# Fitting a nanobody to a plant proteinase inhibitor

Our target is a wound-induced proteinase inhibitor 1-like protein from Actinidia, the kiwifruit genus. The site is a largely nonpolar stretch of strand, bordered by loops and a polar helix end.

The target sequence: MEAVKNFGCLPCDCSGNSCGKDPSFQGIKLEWPELVGAKQSYATAVIEKENPLVTVIPLPEGAVGLTDLCCNRVYLFVTKLGGVVIQVPRVG

Our starting nanobody, 112 residues long: EVQLVESGGGLVQAGGSLRLSCVASGINIGNDAMAWYRQPPGNERDWVATIVKRFKVYADSVKGRFTVSRDNAKNTLYLQMNSLEPEDTATYYCWDDDNEIWGQGTLVTVSS

Backbone model:
Amino acid sequence: MEAVKNFGCLPCDCSGNSCGKDPSFQGIKLEWPELVGAKQSYATAVIEKENPLVTVIPLPEGAVGLTDLCCNRVYLFVTKLGGVVIQVPRVG
Amino acid sequence: EVQLVESGGGLVQAGGSLRLSCVASGINIGNDAMAWYRQPPGNERDWVATIVKRFKVYADSVKGRFTVSRDNAKNTLYLQMNSLEPEDTATYYCWDDDNEIWGQGTLVTVSS
Repeated sequence: MEAVKNFGCLPCDCSGNSCGKDPSFQGIKLEWPELVGAKQSYATAVIEKENPLVTVIPLPEGAVGLTDLCCNRVYLFVTKLGGVVIQVPRVG
Repeated sequence: EVQLVESGGGLVQAGGSLRLSCVASGINIGNDAMAWYRQPPGNERDWVATIVKRFKVYADSVKGRFTVSRDNAKNTLYLQMNSLEPEDTATYYCWDDDNEIWGQGTLVTVSS
């Protein structure tokens, strides 16, 4: 296998728990409703521990993420960088 | 001591280009979540771009004109700014989210 796995977006057709029907995600956590209101650094650590396939991308309130869906990405919307989580983080 | 130092700012005509650098010392920026912000005169800091590993996300106002990148061998974050407009005038800051530190800023002035 070629070492190109740390490229950007790995495209997928799903987000959050809708990916749970894909066999490649069986047993893999895909969203974190419990992290709304948590400190950004804590939430990032939890997400990366519980789903080692993803990159967490913090974005401040008002930012708009890309419209594609990526199975190796979790946008973490926060009040400000270094602040608290304001939306359920999910793979997508 | 841990520091981020921005450079590359200056006076440029509208339509011009600048490349900003943010050199880190005392830390290895590696794959850190890092961002560029800018503070227009008399205004609050506005988010410009974020890079985490190879993912890059931009504010709508700069998409297609600005590019964030980094060179780990030089421990440096870059912001390439093309097609500059007077509204891009600001002090630009880099932010390392993993270490929660700001640089001291570099002033960019875009004249019409």

Numbering runs sequentially along each chain, not by an antibody scheme. Every structure and binding outcome here is predicted, not measured.

At the outset, the nanobody's CDR2 loop and framework Trp47 lie along the target from Thr55 to Pro60, while CDR3 reaches the target's Lys39 and Gln40. Every swap is made in the nanobody, on the best version so far, which we'll call the working design.

## 1. Positions 55 and 57

We begin in CDR2, with phenylalanine 55 to methionine and valine 57 to phenylalanine. Phe55 rests against the target's Gly8, Cys9, Thr55, Ile57, Asn72 and Arg73, and Val57 against its Leu59.

Predicted binding goes down relative to the starting design, and no reliable pose emerges. Methionine may miss the flat contact a ring provides, or the bulkier residue 57 may crowd its neighbors.

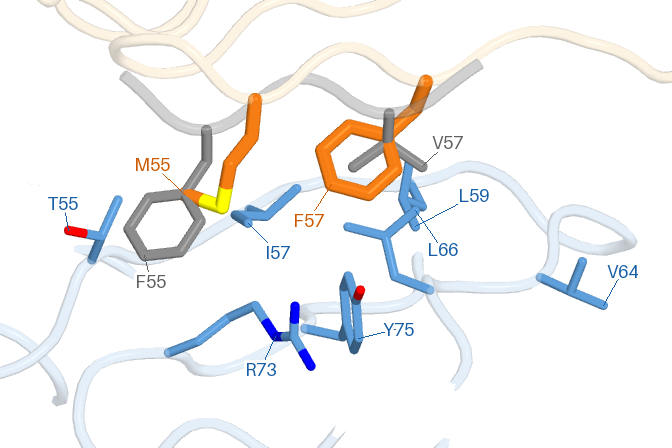
Phenylalanine 55 to methionine and valine 57 to phenylalanine, with old side chains gray, new ones orange, and target residues, including Thr55, Ile57 and Leu59, blue. Dashes in these pictures mark polar contacts in a single prediction; only those that persist from model to model count as bonds in the text.

## 2. Positions 33 and 55

Next come alanine 33 to proline, in CDR1 against the target's Pro58, and phenylalanine 55 to glutamate, in the patch we just met.

Of the two, the working design is by far the better predicted binder. The variant has no convincing placement. Burying a charge beside the target's Ile57 is probably costly, and proline may distort CDR1.

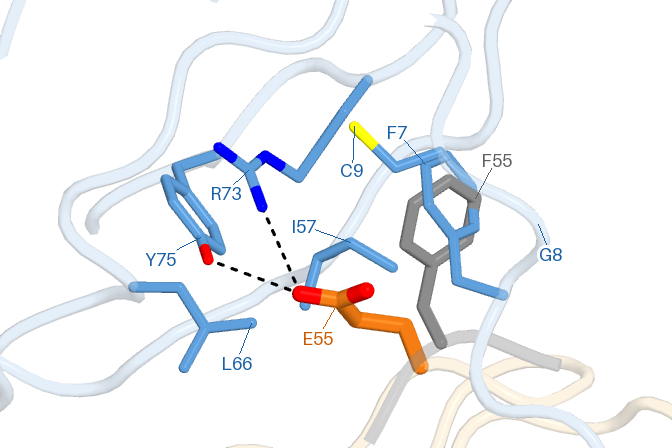
Phenylalanine 55 to glutamate, near the target's Cys9, Ile57 and Arg73.

## 3. Positions 52 and 53

Now try valine 52 to alanine and lysine 53 to glycine. Both CDR2 residues touch the target's Thr55, and the valine also meets its Ile57.

Together they produce a gain in predicted binding, and this becomes the working design. Ala52 keeps the Ile57 contact, while Gly53 only grazes Thr55. The nanobody's Asp97 picks up the target's Pro58, and its Tyr37 and Trp95 leave the target's Leu81. Smaller side chains may let the loop settle better against the strand.

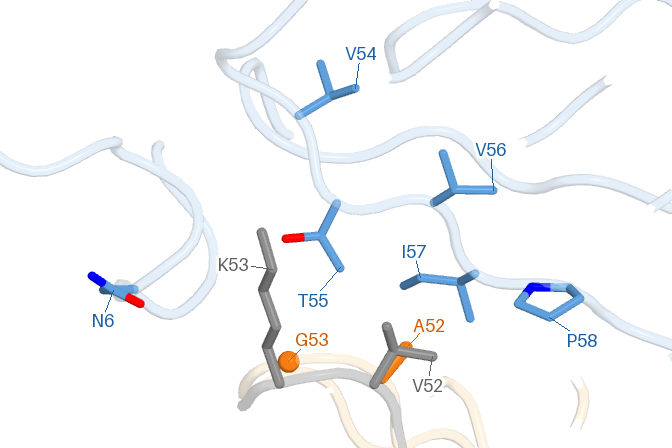
Valine 52 to alanine and lysine 53 to glycine, beside the target's Thr55, Val56 and Ile57.

## 4. Positions 52 and 97

Here we take alanine 52 to proline and aspartate 97 to glutamate. Ala52 sits on the target's Ile57; Asp97, in CDR3, hydrogen-bonds to its Gln40 and touches its Pro58.

Computed binding falls sharply, leaving no dependable pose. Proline could strain CDR2, or the longer acid could misplace its charge.

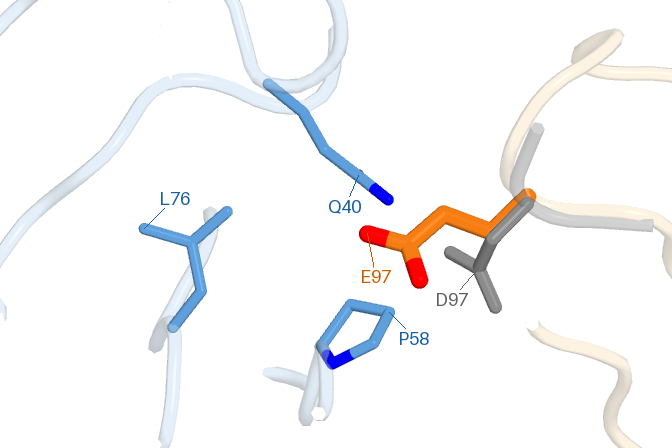
Aspartate 97 to glutamate, overlaid on the earlier pose, near the target's Gln40 and Pro58.

## 5. Positions 50 and 56

Consider two light CDR2 contacts: threonine 50 to asparagine and lysine 56 to serine. Thr50 brushes the target's Ile57, Pro58 and Leu59, and Lys56 its Leu66.

The better predicted binder, by a wide margin, is the working design. The variant's placement is uncertain, and such faint contacts don't explain so large a loss.

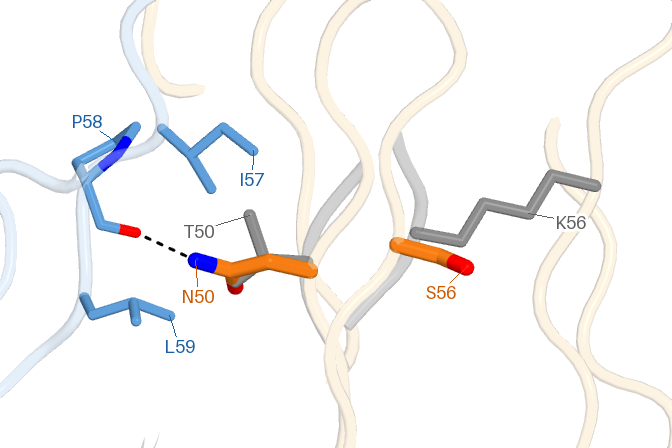
Threonine 50 to asparagine and lysine 56 to serine, with the target's Ile57, Pro58 and Leu59.

## 6. Positions 50 and 97

This design pairs threonine 50 to asparagine, beside that same strand, with aspartate 97 to threonine, at the target's Gln40 and Pro58.

The pair produces a large loss in modelled binding, again without a trustworthy pose. Suspicion falls on the shared asparagine, perhaps too polar for this stretch, though it never appears alone.

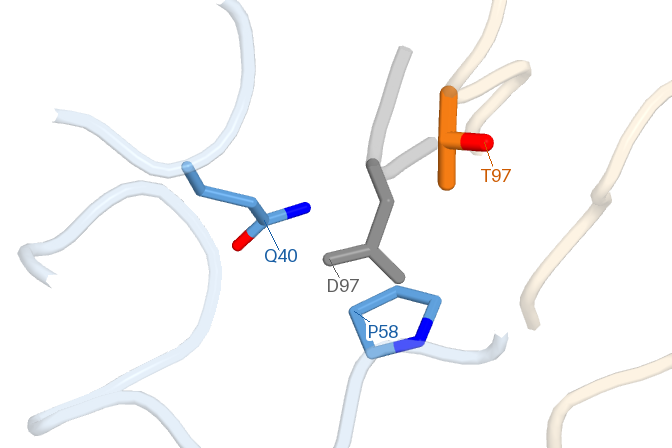
Aspartate 97 to threonine, beside the target's Gln40 and Pro58.

## 7. Positions 54 and 55

Next are arginine 54 to serine and phenylalanine 55 to tyrosine. Arg54, in CDR2, now touches the target's Asn6 and Phe7, hydrogen-bonding to the Asn6 backbone. Phe55 occupies its original patch.

Predicted binding is down. Ser54 makes no lasting contact. Tyr55 hydrogen-bonds to the target's Asn72 and reaches Cys70, but leaves Gly8 and Cys9. The new bond apparently doesn't repay what is lost along the target's N-terminal segment.

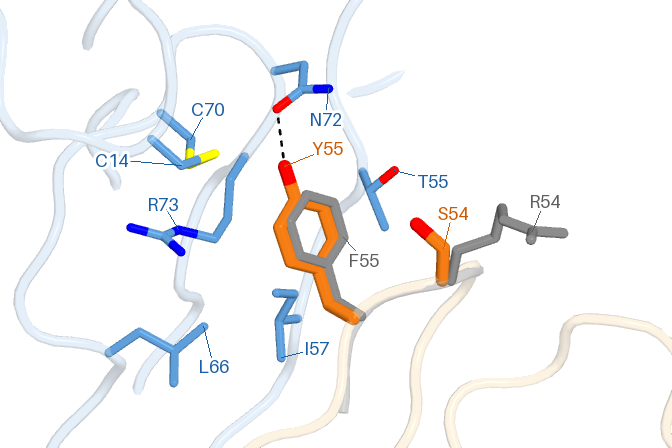
Arginine 54 to serine and phenylalanine 55 to tyrosine, with the target's Ile57, Cys70 and Asn72.

## 8. Positions 50 and 52

What about threonine 50 to methionine and alanine 52 to isoleucine? Thr50 skims the target's strand, and Ala52 rests on its Ile57.

Between the two designs, the prediction strongly favors the working one. No clear pose is found for the variant. Both side chains grow, so crowding against the strand is plausible.

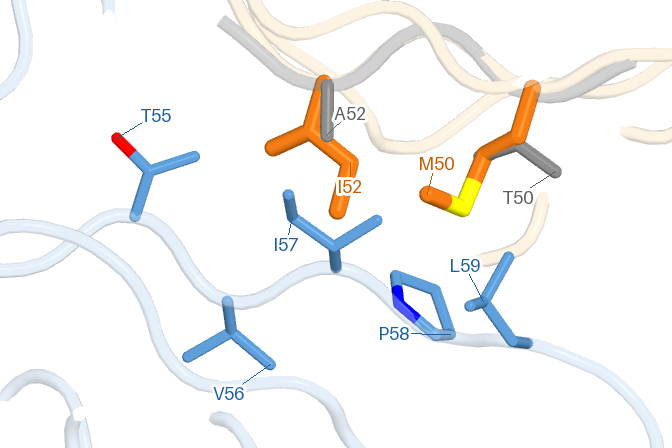
Threonine 50 to methionine and alanine 52 to isoleucine, overlaid on the earlier pose, along the target's Thr55 to Leu59.

## 9. Positions 54 and 55

Now we take arginine 54 to methionine, at the target's Asn6 and Phe7, and phenylalanine 55 to threonine, between its Cys9, Ile57 and Arg73.

These swaps bring a steep loss in expected binding. Met54 finds no steady partner, and Thr55 in the nanobody touches only the target's Ile57. Threonine seems too small to span this patch.

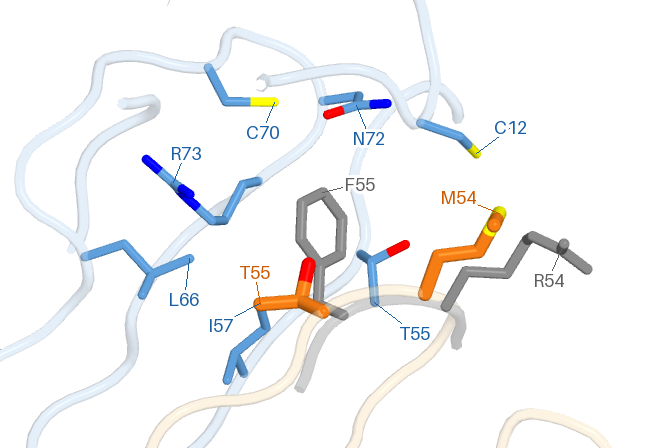
Arginine 54 to methionine and phenylalanine 55 to threonine, with the target's Thr55, Ile57 and Arg73.

## 10. Positions 97 and 98

In CDR3, we try aspartate 97 to tryptophan and aspartate 98 to glutamine. Asp97 meets the target's Gln40 and Pro58; Asp98 has no stable contact.

Predicted binding goes up, and both swaps join the working design. Trp97 hydrogen-bonds to Gln40 through its backbone and lies against the target's Gln40, Pro58 and Val78. Gln98 just brushes the target's Ser41.

Elsewhere, the nanobody's Thr50 gains a hydrogen bond to the Pro58 backbone and its Glu100 one to Gln40, while its Phe55 loses Asn72. The indole probably covers nonpolar surface that aspartate couldn't, though removing the charge at 98 may also help.

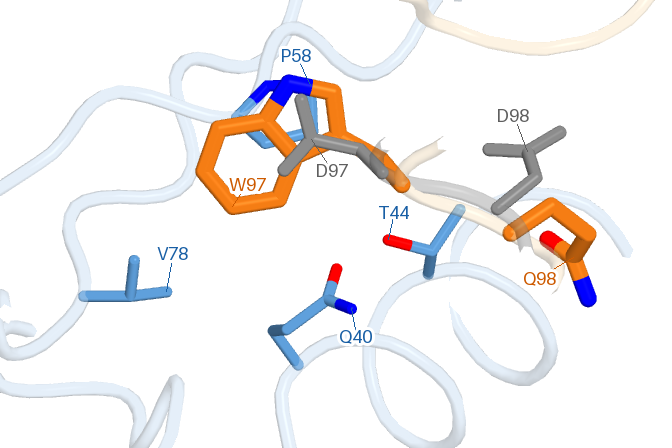
Aspartate 97 to tryptophan and aspartate 98 to glutamine, near the target's Gln40, Pro58 and Val78.

## 11. Positions 33 and 54

The next swaps are alanine 33 to serine and arginine 54 to asparagine. Ala33 touches the target's Pro58, and Arg54 now only skims its Gly8.

Of the two, the working design is predicted to bind better. Yet Ser33 keeps Pro58 and hydrogen-bonds to the target's Val56 backbone, while Asn54 touches its Asn6 and Phe7 and bonds to the Asn6 backbone. These contacts don't explain the loss; stripping water from polar groups may cost more than the bonds return.

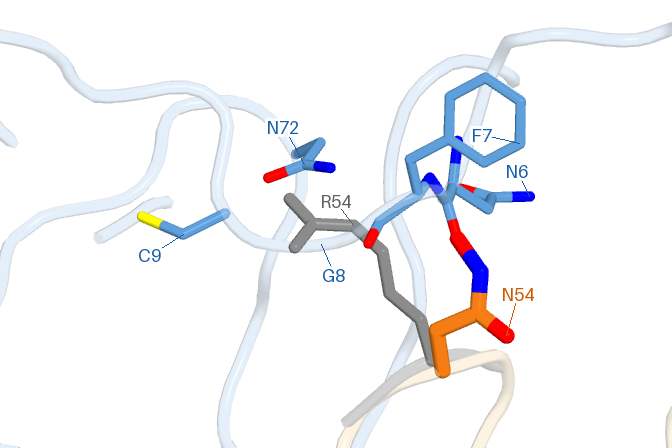
Arginine 54 to asparagine, beside the target's Asn6, Phe7 and Gly8.

## 12. Positions 52 and 54

Take alanine 52 to glycine, on the target's Ile57, and arginine 54 to isoleucine, at the edge of its Gly8.

The combination produces a heavy loss in computed binding, with no settled pose. Glycine removes the methyl group facing Ile57 and, next to the nanobody's Gly53, may leave the loop too flexible. The isoleucine could contribute too.

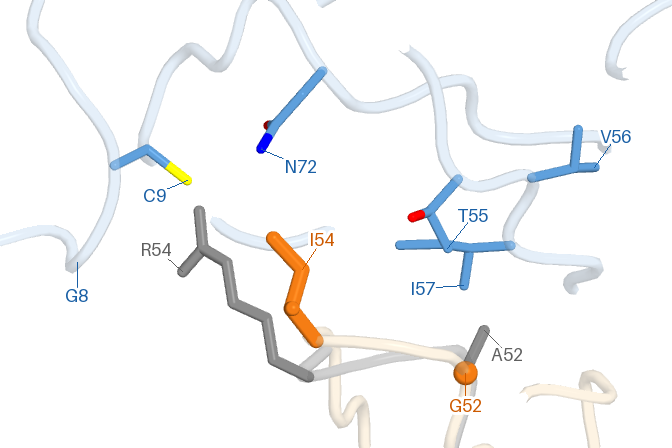
Alanine 52 to glycine and arginine 54 to isoleucine, overlaid on the earlier pose, near the target's Gly8 and Ile57.

## 13. Positions 50 and 55

Now come threonine 50 to alanine and phenylalanine 55 to tyrosine. Thr50 hydrogen-bonds to the target's Pro58 backbone, and Phe55 touches its Cys9, Thr55, Ile57 and Arg73.

Predicted binding is far down, and the pose is unreliable. Alanine has no hydroxyl to bond with, while tyrosine adds one that may sit awkwardly. Either could be responsible.

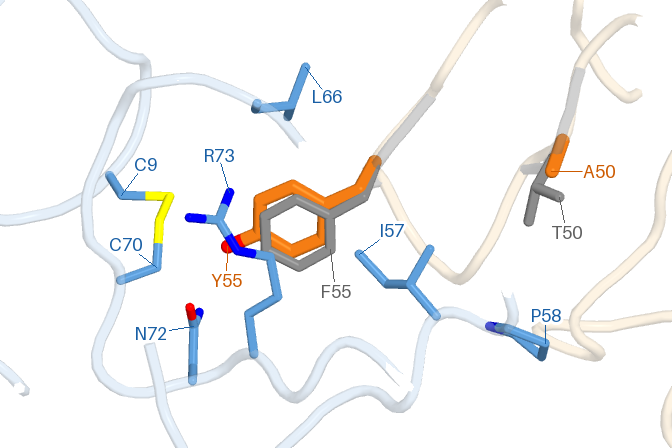
Threonine 50 to alanine and phenylalanine 55 to tyrosine, overlaid on the earlier pose, with the target's Ile57, Pro58 and Arg73.

## 14. Positions 53 and 97

Here we restore two original residues: glycine 53 to lysine and tryptophan 97 to aspartate. Gly53 grazes the target's Thr55, and Trp97 covers its Gln40, Pro58 and Val78.

The working design is much the better predicted binder. Lys53 regains Thr55 and the nanobody's Phe55 reaches the target's Cys70, but Asp97 keeps only a hydrogen bond to Gln40. The nanobody's Thr50 loses its bond to Pro58, and its Glu100 lets go of Lys39 and Gln40. This suggests Trp97, Gly53 or both help seat the wider interface.

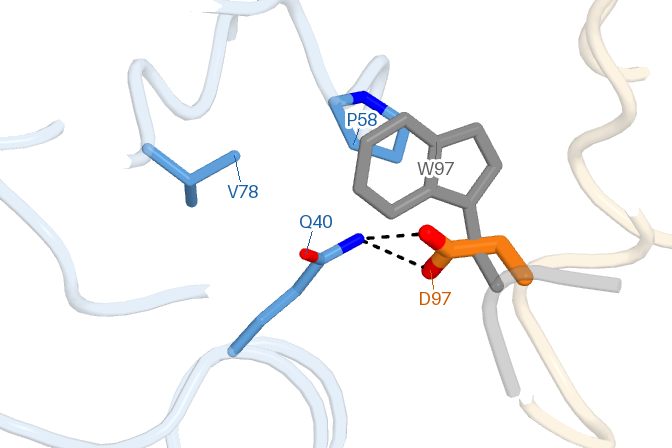
Tryptophan 97 to aspartate, with the target's Gln40, Pro58 and Val78.

## 15. Positions 54 and 100

We turn to arginine 54 to glycine and glutamate 100 to leucine. Arg54 lightly touches the target's Gly8. Glu100, in CDR3, forms a salt bridge with its Lys39 and a hydrogen bond with its Gln40.

The swaps produce a major loss in predicted binding, and no credible pose. Leucine can make neither polar interaction, a likely cause, although another glycine may also loosen CDR2.

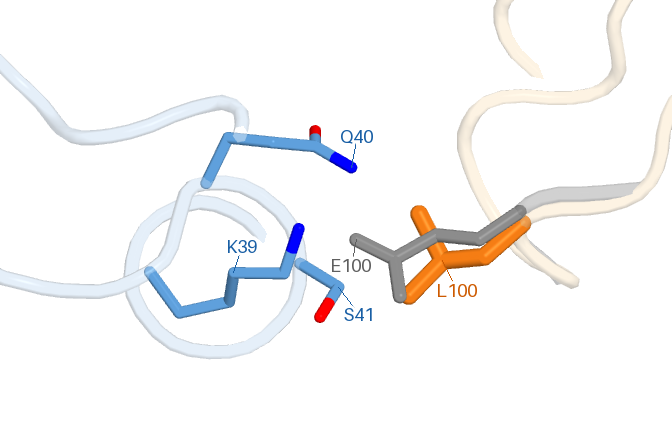
Glutamate 100 to leucine, overlaid on the earlier pose, beside the target's Lys39 and Gln40.

## 16. Positions 55 and 56

Back in CDR2, we try phenylalanine 55 to tryptophan and lysine 56 to alanine. Phe55 contacts the target's Cys9, Thr55, Ile57 and Arg73, while Lys56 grazes its Leu66.

Modelled binding is up, and we keep both swaps. Trp55 gives up Cys9, holds the others, and adds the target's Gly8, Leu66, Cys70 and Asn72. Ala56 still only brushes Leu66. The nanobody's Thr50 now also presses against the target's Pro58, and its Val57 reaches Leu66. The larger ring probably fills the patch better, though losing the lysine may help as well.

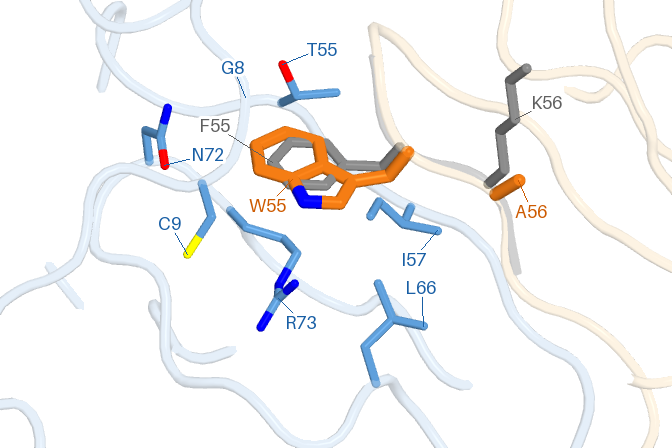
Phenylalanine 55 to tryptophan and lysine 56 to alanine, among the target's Ile57, Leu66, Asn72 and Arg73.

That makes design 16 our best overall, with a confidently modelled interface and far better predicted binding than the start. It carries Ala52, Gly53, Trp55, Ala56, Trp97 and Gln98.

The final sequence: EVQLVESGGGLVQAGGSLRLSCVASGINIGNDAMAWYRQPPGNERDWVATIAGRWAVYADSVKGRFTVSRDNAKNTLYLQMNSLEPEDTATYYCWDWQNEIWGQGTLVTVSS

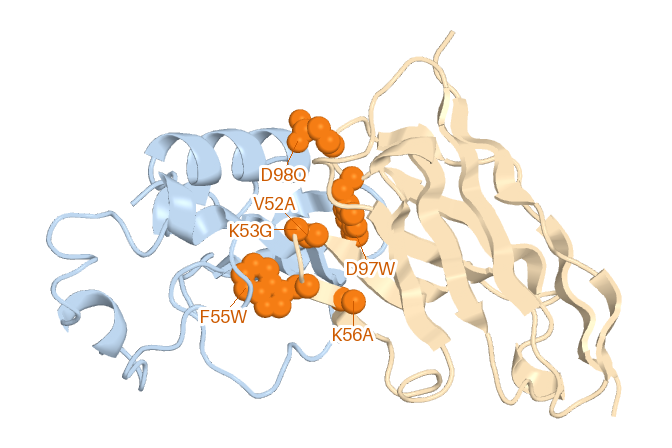
The final complex, with the target pale blue, the nanobody pale orange, and side chains that differ from the start as orange spheres.

So what does this target want? Our swaps always came in pairs, so individual roles are inferred. The predictions favor a large aromatic at each side of the central strand: the nanobody's Trp55 among the target's Ile57, Leu66 and Arg73, and its Trp97 across the target's Gln40, Pro58 and Val78.

Between them, they favor compact residues: alanine at 33 and 52, glycine at 53, and threonine at 50, bonded to the target's Pro58 backbone. The nanobody's Trp47 and Val57 cover the target's Leu59, and its Glu100 supplies an acid for Lys39 and Gln40. Arginine is worth keeping at 54, since every design replacing it fared worse.

The predictions disfavor small or charged residues at 55, replacing Thr50, proline, glycine or bulk at 52, and a nonpolar residue at 100. They also caution against adding hydrogen bonds for their own sake: here, the gains come with well-placed rings and small side chains along the strand.